The target is a FkbM family methyltransferase from Pseudomonadota.

Target sequence: MPTIELRRTKRTKPESTYLRQFANNVTSQYGEDGIIDKILDLIGRTDAWCVEFGAWDGKYLSNTWDLINNKGWSAVLIEGDQARHESLADLHKVRTGEVFVEHAFVGWEGDSSLDNILARTPIPSKFNVLSIDIDGNDWHVWSALTNYRPRLVVVEFNPSAGNELYFVQDADPSLNQGASLLAFIDLAKRKGYELVATTYANAFFVLAEDL

Starting binder: GLTPKELKQNKLIADWIERRTKKILKLLEKSKLSDEKKKEVRKMANATLAKVEVVRKSGYDRKLVYKALISKMEAYGKAFGKDGKFSDDLLNDL

Backbone model:
């Protein structure tokens, strides 16, 4: 059974709504490209590496395509579906940065864990952007990540659960219920992150040490 | 049986599901969604309210609370999510 709890929560701080004015899409869905750019301007840019998984074809509704193709970032792109993996690999044949296209279904344990997938690449442990959008087990995948500390995490939450509900689906690849914003806030705090912005379905967390 | 703490939580969750589902119905009628989409969401929301009554009659059974919650989340997603042609104006009202 999933973890479910009603909690009282306070309104988002004014700074978390500040970043939404910079919302802009190159390939993202809800303005994430512009918000990512503004956050990186504010916290600085150290390594130009990003990770995205669960992407459709690497471009459509992608939070990282702009960074890779227009800004020359290196990347790890992860896709388990054979046809989508092949499309993703073809899209990224010519790059300024290094792009690693990994054929895997991302999970939370063993060879499918994000720790183990990333270990097959030269990505640094403190890379700049992790984008998580796998339609369900997002919380569990991030929870299991221990060997890497991305400076900015963009993660899809299920807004239908509302801000008062702590909800995390069971760790089950057949489920697509996801987790609530409150559940991601609690997870992020345990990992040393602060919430800095939301869009409709994405939350933006920055390492507290980089704020 | 449920502990007193679990019973209190399940009562709060059931009441919350009902309140949010009624809010969905209220916002739905103001929305620019097609009449066909409104009918579908209304049906889902009314089914959710019926599930809340089943929860209450059961003595707040955990599995029935979960089913009602999922039903509410699906109605919300149909109305306001990717499938519901989301509107920023409606989201700001929530």
């Amino acid at each position: 059974m999933p973890t479910i709890e009603l909690r009282r929560t306070k309104r988002t701080k004014p700074e978390s709504t500040y970043l939404r004015q910079f919302a802009n899409n190159v390939t993202s869905q809800y303005g994430e490209d512009g918000i990512i750019d503004k956050i990186l301007d504010l916290i600085g840019r150290t390594d130009a590496w990003c990770v995205e998984f669960g992407a459709w074809d690497g471009k459509y509704l992608s939070n990282t395509w702009d960074l890779i193709n227009n800004k020359g970032w290196s990347a790890v792109l992860i896709e388990g579906d054979q046809a989508r993996h092949e499309s993703l690999a073809d899209l990224h044949k010519v790059r300024t940065g290094e792009v690693f296209v990994e054929h895997a279904f991302v999970g939370w344990e063993g060879d499918s864990s994000l720790d183990n997938i990333l270990a097959r690449t030269p990505i640094p442990s403190k890379f700049n952007v992790l984008s998580i959008d796998i339609d369900g087990n997002d919380w569990h995948v991030w929870s299991a990540l221990t060997n890497y500390r991305p400076r900015l995490v963009v993660v899809e939450f299920n807004p239908s659960a509302g801000n008062e509900l702590y909800f995390v689906q069971d760790a089950d690849p057949s489920l697509n219920q996801g987790a609530s914003l409150l559940a991601f806030i609690d997870l992020a705090k345990r990992k040393g992150y602060e919430l800095v912005a939301t869009t409709y379905a994405n939350a933006f967390f920055v390492l507290a040490e980089d704020l | 049986g449920l502990t007193p703490k679990e019973l209190k939580q399940n009562k709060l969750i059931a009441d919350w599901i009902e309140r949010r589902t009624k809010k969905i119905l209220k916002l739905l009628e103001k929305s620019k969604l097609s009449d066909e989409k409104k009918k579908e969401v209304r049906k889902m929301a009314n089914a959710t309210l019926a599930k809340v009554e089943v929860v209450r009659k059961s003595g707040y059974d955990r599995k029935l609370v979960y089913k009602a919650l999922i039903s509410k989340m699906e109605a919300y997603g149909k109305a306001f999510g990717k499938d519901g042609k989301f509107s920023d104006d409606l989201l700001n009202d929530l």

All structures and binding outcomes here come from computation, and none has been measured.

The first variant is L91I, in the binder's fourth helix, where the leucine rests against target Y200. Following this substitution, the binder is predicted to bind about as tightly as its parent, the best design so far. Isoleucine makes no lasting target contact, which suggests the leucine's contact is worth little. The parent stays.

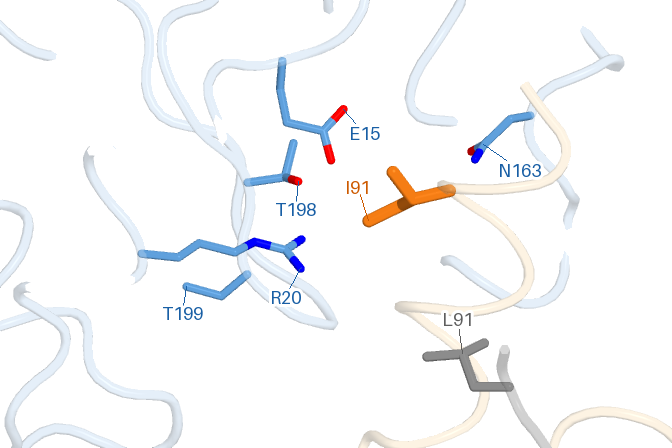
L91I with the old binder overlaid on the new pose: old side chain gray, new one orange, and target E15, R20, N163, T198 and T199 blue. Here and below, any dashes link polar atoms that lie close in one sampled model; only those that persist from model to model count as bonds in the text.

Next come I13L in helix 1 and F80Q in helix 3. I13 touches target L6, while F80 only grazes target Y200. Computed against the parent, the pair is flat for binding and is dropped. L13 adds target I4, and Q80 settles against Y200. Elsewhere, binder R62 and K82 gain hydrogen bonds while Q9 loses one and F86 leaves Y200, so gains and losses may cancel.

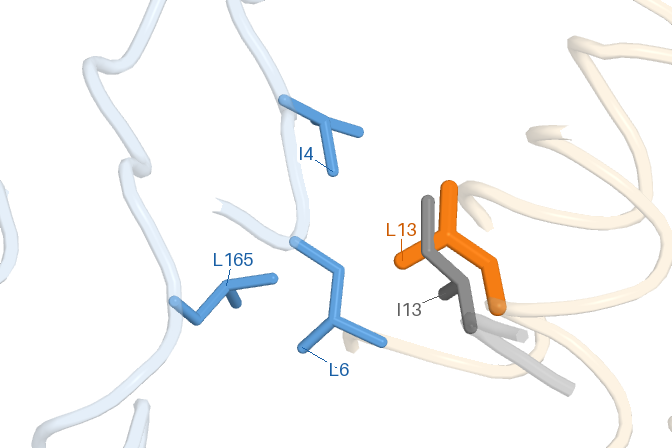
I13L beside target I4, L6 and L165.

F80L with L91R changes both of those neighbors of target Y200 at once. After these substitutions, the binder is expected to bind as before. Both new residues contact Y200 and L80 also reaches target S160, but binder F86 loses Y200, perhaps offsetting that. Neither is kept.

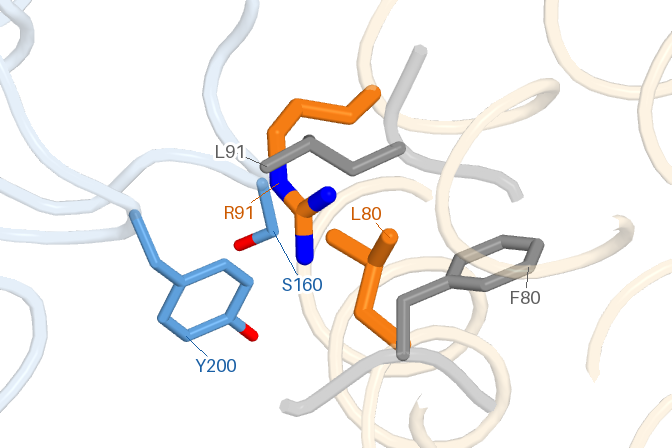
F80L and L91R with target S160 and Y200.

R62V replaces a helix 3 arginine lying against target M1. Following it, the binder is expected to bind far less tightly, and it cannot be placed reliably on the target. A short, branched valine may lack the necessary reach, and it suits a helix less well. R62 stays.

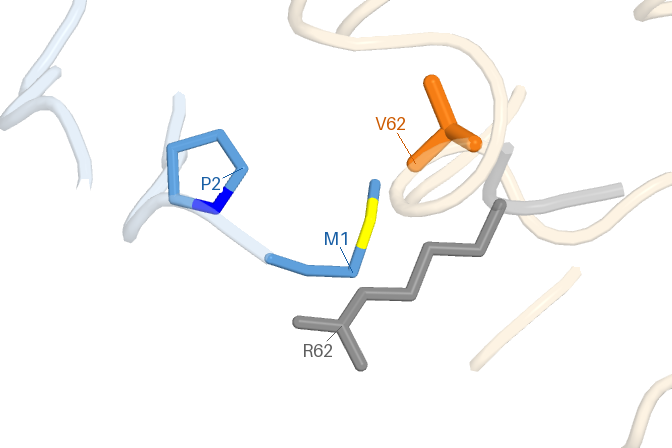
R62V overlaid on the parent's pose, near target M1 and P2.

I70M alters a helix 3 contact with target Q177, and K82R a loop residue that skims target Q29 and Y30. The computed outcome is level with the parent, which remains. M70 adds target F167 and R82 leans on Y30, so extra contact alone apparently isn't enough.

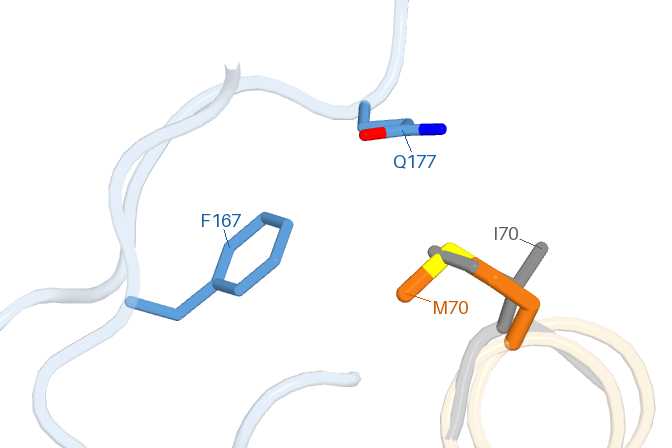
I70M with target F167 and Q177.

I13M and F80A revisit the contact with target L6 and the faint one with target Y200. Afterward, predicted binding is about the same, so neither carries forward. M13 adds target L165, while binder Q9 loses its hydrogen bond to the L6 backbone. A80 still just brushes Y200, suggesting the phenylalanine ring contributes little.

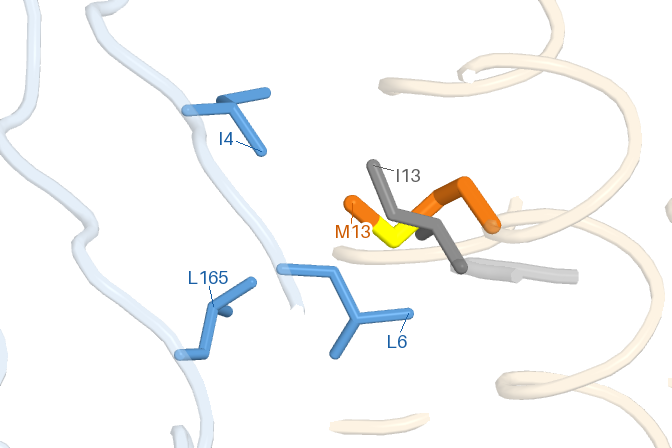
I13M among target I4, L6 and L165.

M73F comes with D93S. M73, in helix 3, sits against target S160, A161 and F167, whereas D93, in the tail, has no stable contact. Following the pair, the binder is predicted to bind more tightly, and this becomes the parent. F73 keeps methionine's partners and adds target L165, although binder F86 loses target Y200. S93 stays off the target. The ring plausibly fills this largely hydrophobic patch better, but neither substitution is tested alone.

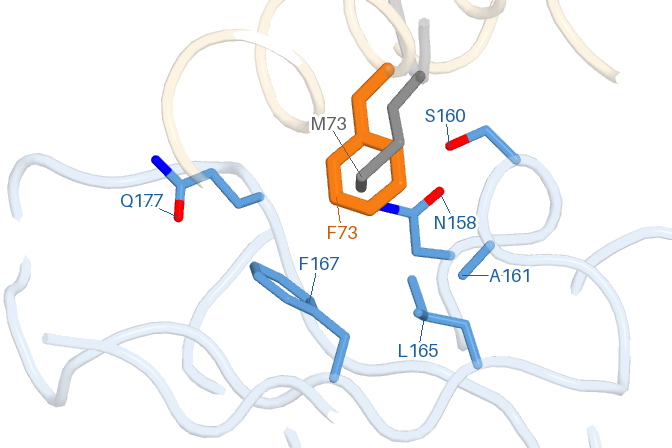
M73F with target N158, S160, A161, L165, F167 and Q177.

K63F and F73W change a helix 3 lysine touching target M1 and the ring on that patch. Computed against the new parent, the outcome is strongly negative, with no dependable bound arrangement. Tryptophan may be too bulky, or position 63 may favor a polar side chain. Both are discarded.

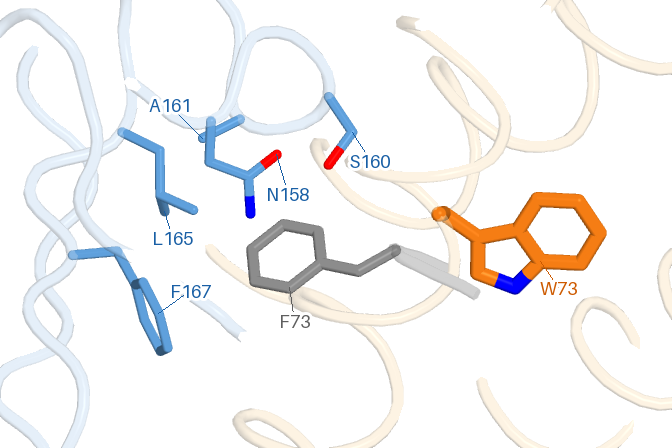
F73W overlaid on the parent's pose, with target N158, S160, A161, L165 and F167.

R20K, at a helix 1 residue lightly touching target G162, is paired with K63L, again beside target M1. After these, the binder is predicted to bind much more loosely, and its placement is uncertain. This variant and the previous one both make position 63 hydrophobic, which could be the cause, though each has a second change. The parent stands.

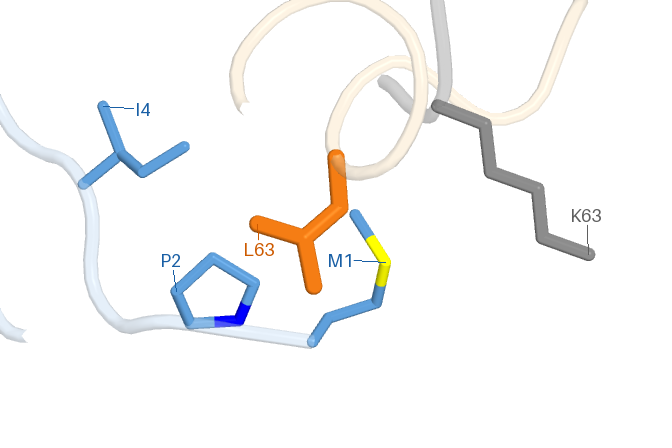
K63L overlaid on the parent's pose, near target M1, P2 and I4.

W16I and Y66F alter two aromatics. W16, in helix 1, contacts target L6, A161 and L165 and hydrogen-bonds to E164. Y66, in helix 3, contacts target M1, P2, I4 and Q177, hydrogen-bonding to the last. Predicted binding is far weaker, no convincing complex emerges, and the pair is dropped. Neither new side chain can hydrogen-bond, and isoleucine covers less surface, so either could be responsible.

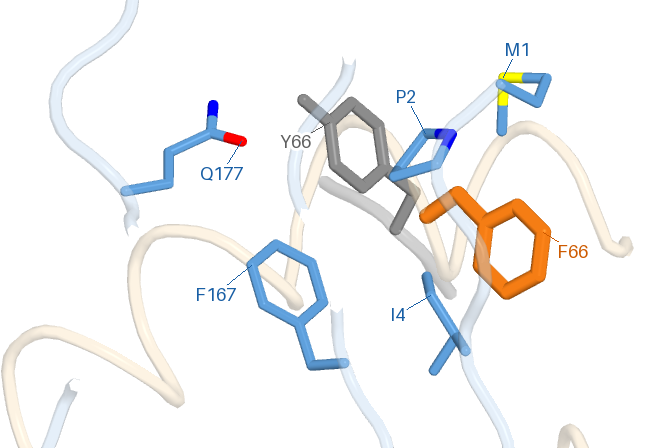
Y66F overlaid on the parent's pose, with target M1, P2, I4, F167 and Q177.

Y66N with F73N replaces the rings facing the target's N-terminus and its L165/F167 patch. The computed effect is heavily negative, leaving no trustworthy pose. Small polar amides probably cannot replace so much hydrophobic surface. The parent keeps both rings.

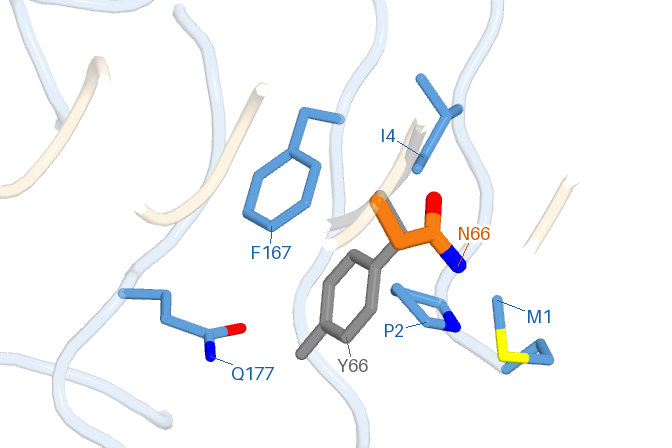
Y66N overlaid on the parent's pose, with target M1, P2, I4, F167 and Q177.

L12V shortens a helix 1 residue that grazes target L6, while Y66D replaces the tyrosine bonded to target Q177. After both, the binder is expected to hold far more loosely, with no well-defined docking, and is set aside. A charge beside target P2 and I4 seems the likelier problem, though L12V may contribute.

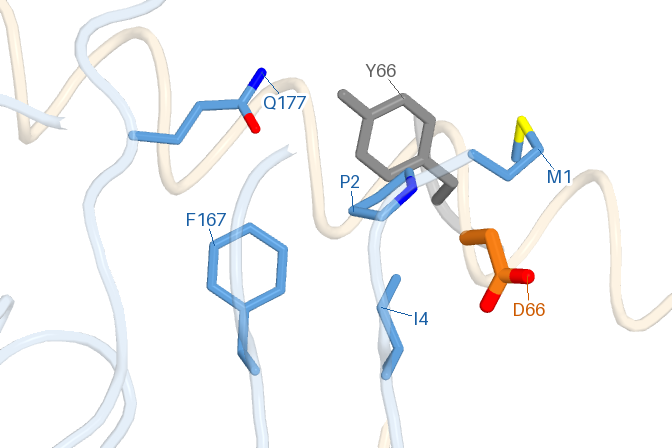
Y66D with target M1, P2, I4, F167 and Q177.

F80M changes the ring at the edge of target Y200, and D89E a helix 4 residue with no persistent contact. Following them, the binder is expected to bind more tightly, and both join the parent. M80 lies against Y200, while E89 remains unengaged. Flexible methionine may fit better, but glutamine and leucine also reach Y200 in earlier variants without a gain, so that contact alone doesn't explain the result.

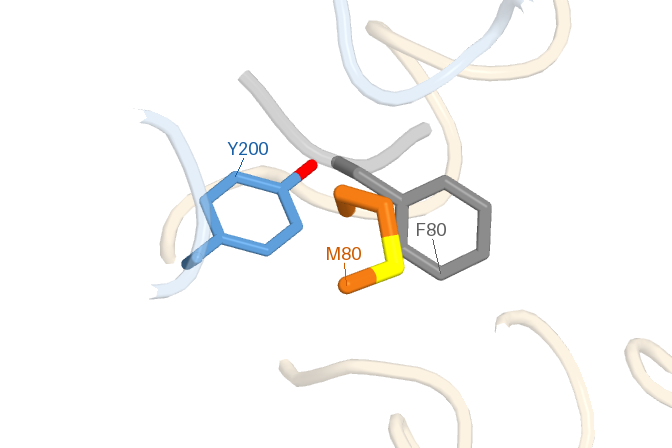
F80M beside target Y200.

Q9L replaces the helix 1 glutamine bonded to the target's L6 backbone, and F73Y adds a hydroxyl at the target's L165/F167 patch. Computed against the parent, this is sharply negative, and the binding geometry is unresolved. Leucine cannot make that hydrogen bond, and burying a hydroxyl may also cost something. Neither is retained.

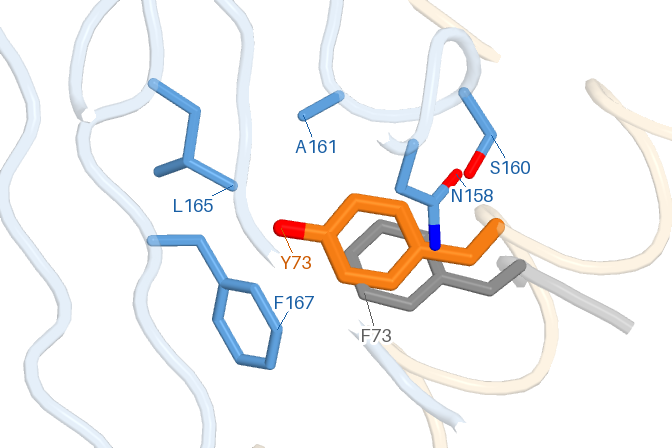
F73Y with target N158, S160, A161, L165 and F167.

E53K, at a helix 2 position without steady contacts, accompanies Y66N, at the tyrosine spanning target M1, P2, I4 and Q177. After these, predicted binding is looser, so the parent stays. K53 makes no lasting contact either. N66 retains P2 and I4 but loses M1 and Q177, hydrogen bond included, which plausibly explains the decline.

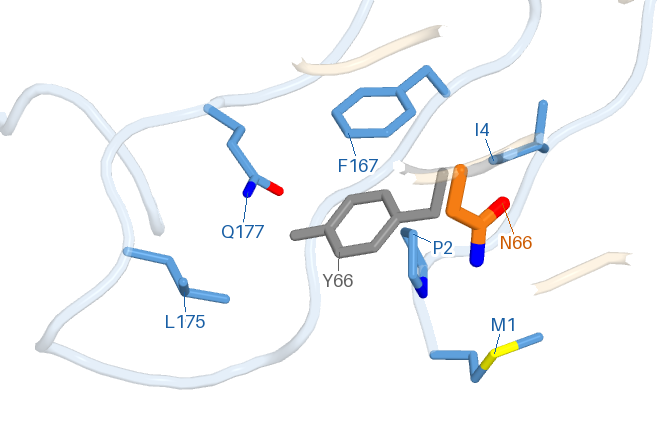
Y66N with target M1, P2, I4, F167, L175 and Q177.

W16L replaces the tryptophan spanning target L6, A161, E164 and L165, and S93A changes the unengaged tail. Following them, modelled binding is much weaker, and both are rejected. L16 only skims L6 and E164. Binder R20 gains a salt bridge to E164, apparently too little to replace the indole's packing and hydrogen bond.

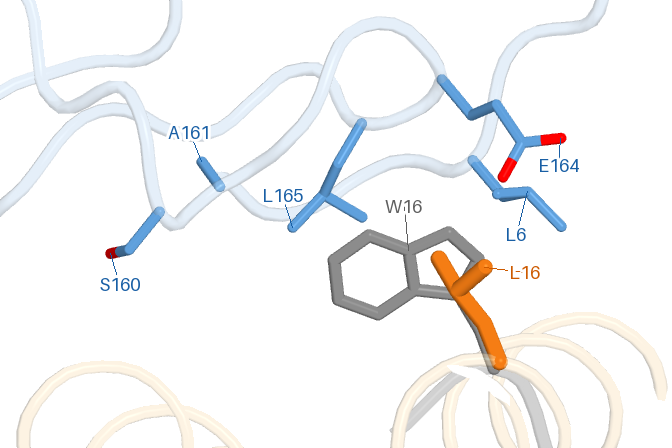
W16L with target L6, S160, A161, E164 and L165.

K72Y, on its own, changes a helix 3 lysine that hydrogen-bonds to the backbone of target S160. The computed outcome is positive, making this the parent. Y72 preserves the bond and also presses against S160, and binder R20 gains a bond to the same backbone. Tyrosine probably helps by combining a hydrogen-bond donor with a broad packing surface.

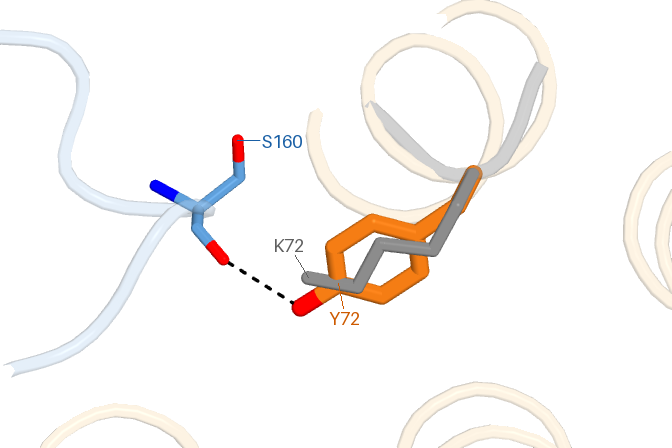
K72Y beside target S160.

Y76F removes the hydroxyl from a helix 3 ring on target P159 and S160, and N92K changes a helix 4 residue with no regular target partner. After these, the binder is predicted to bind as before, and the parent is unchanged. F76 keeps both contacts, suggesting the hydroxyl is dispensable.

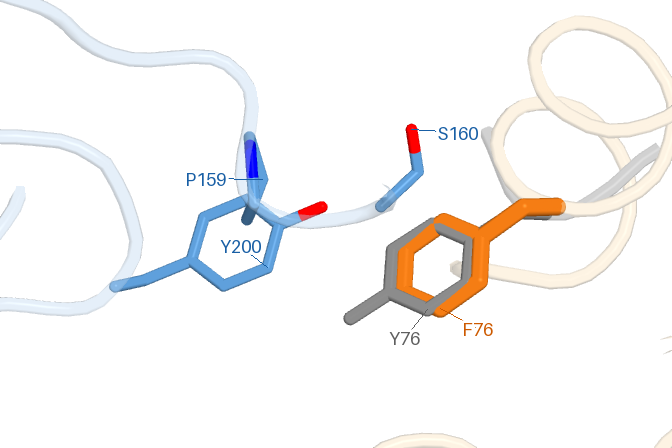
Y76F with target P159, S160 and Y200.

The best design overall carries K72Y, M73F, F80M, D89E and D93S. It is predicted to bind far better than the starting binder, with a confidently modelled interface.

Final sequence: GLTPKELKQNKLIADWIERRTKKILKLLEKSKLSDEKKKEVRKMANATLAKVEVVRKSGYDRKLVYKALISYFEAYGKAMGKDGKFSDELLNSL

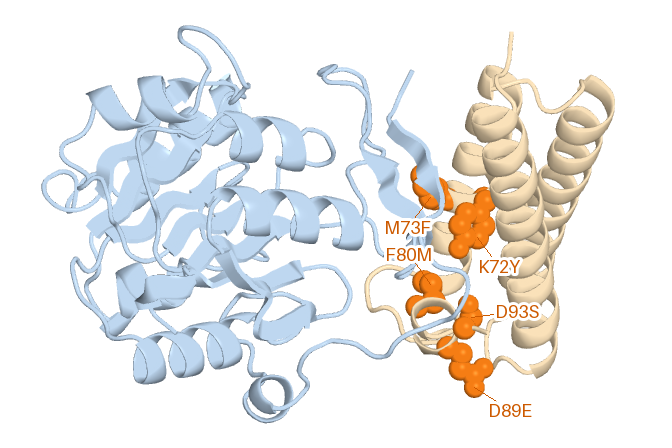
The final complex, with the target pale blue, the binder pale orange and side chains that differ from the start as orange spheres.

The predictions favor a hydrophobic, aromatic face on binder helices 1 and 3, edged with hydrogen bonds. W16 covers target L6, A161 and L165 while bonding to E164, and Y66 covers target P2, I4 and F167 while bonding to Q177. Binder L69, never varied, shares the target's L165/F167 patch with F73. Tyrosine at 72, against target S160, is the only gain traced to a single substitution. Polar binder residues Q9, R20 and R62 bond to the target backbone at L6, S160 and I4, respectively. Toward the edge, binder position 76 accepts tyrosine or phenylalanine, and 80 tolerates several side chains, with methionine in the best design.

The predictions argue against valine at 62 and against small replacements for W16 or Y66. They also caution against asparagine, tyrosine or tryptophan at 73, leucine at 9 and hydrophobic residues at 63. Apart from R62V, these warnings come from paired substitutions, so each residue's share is uncertain.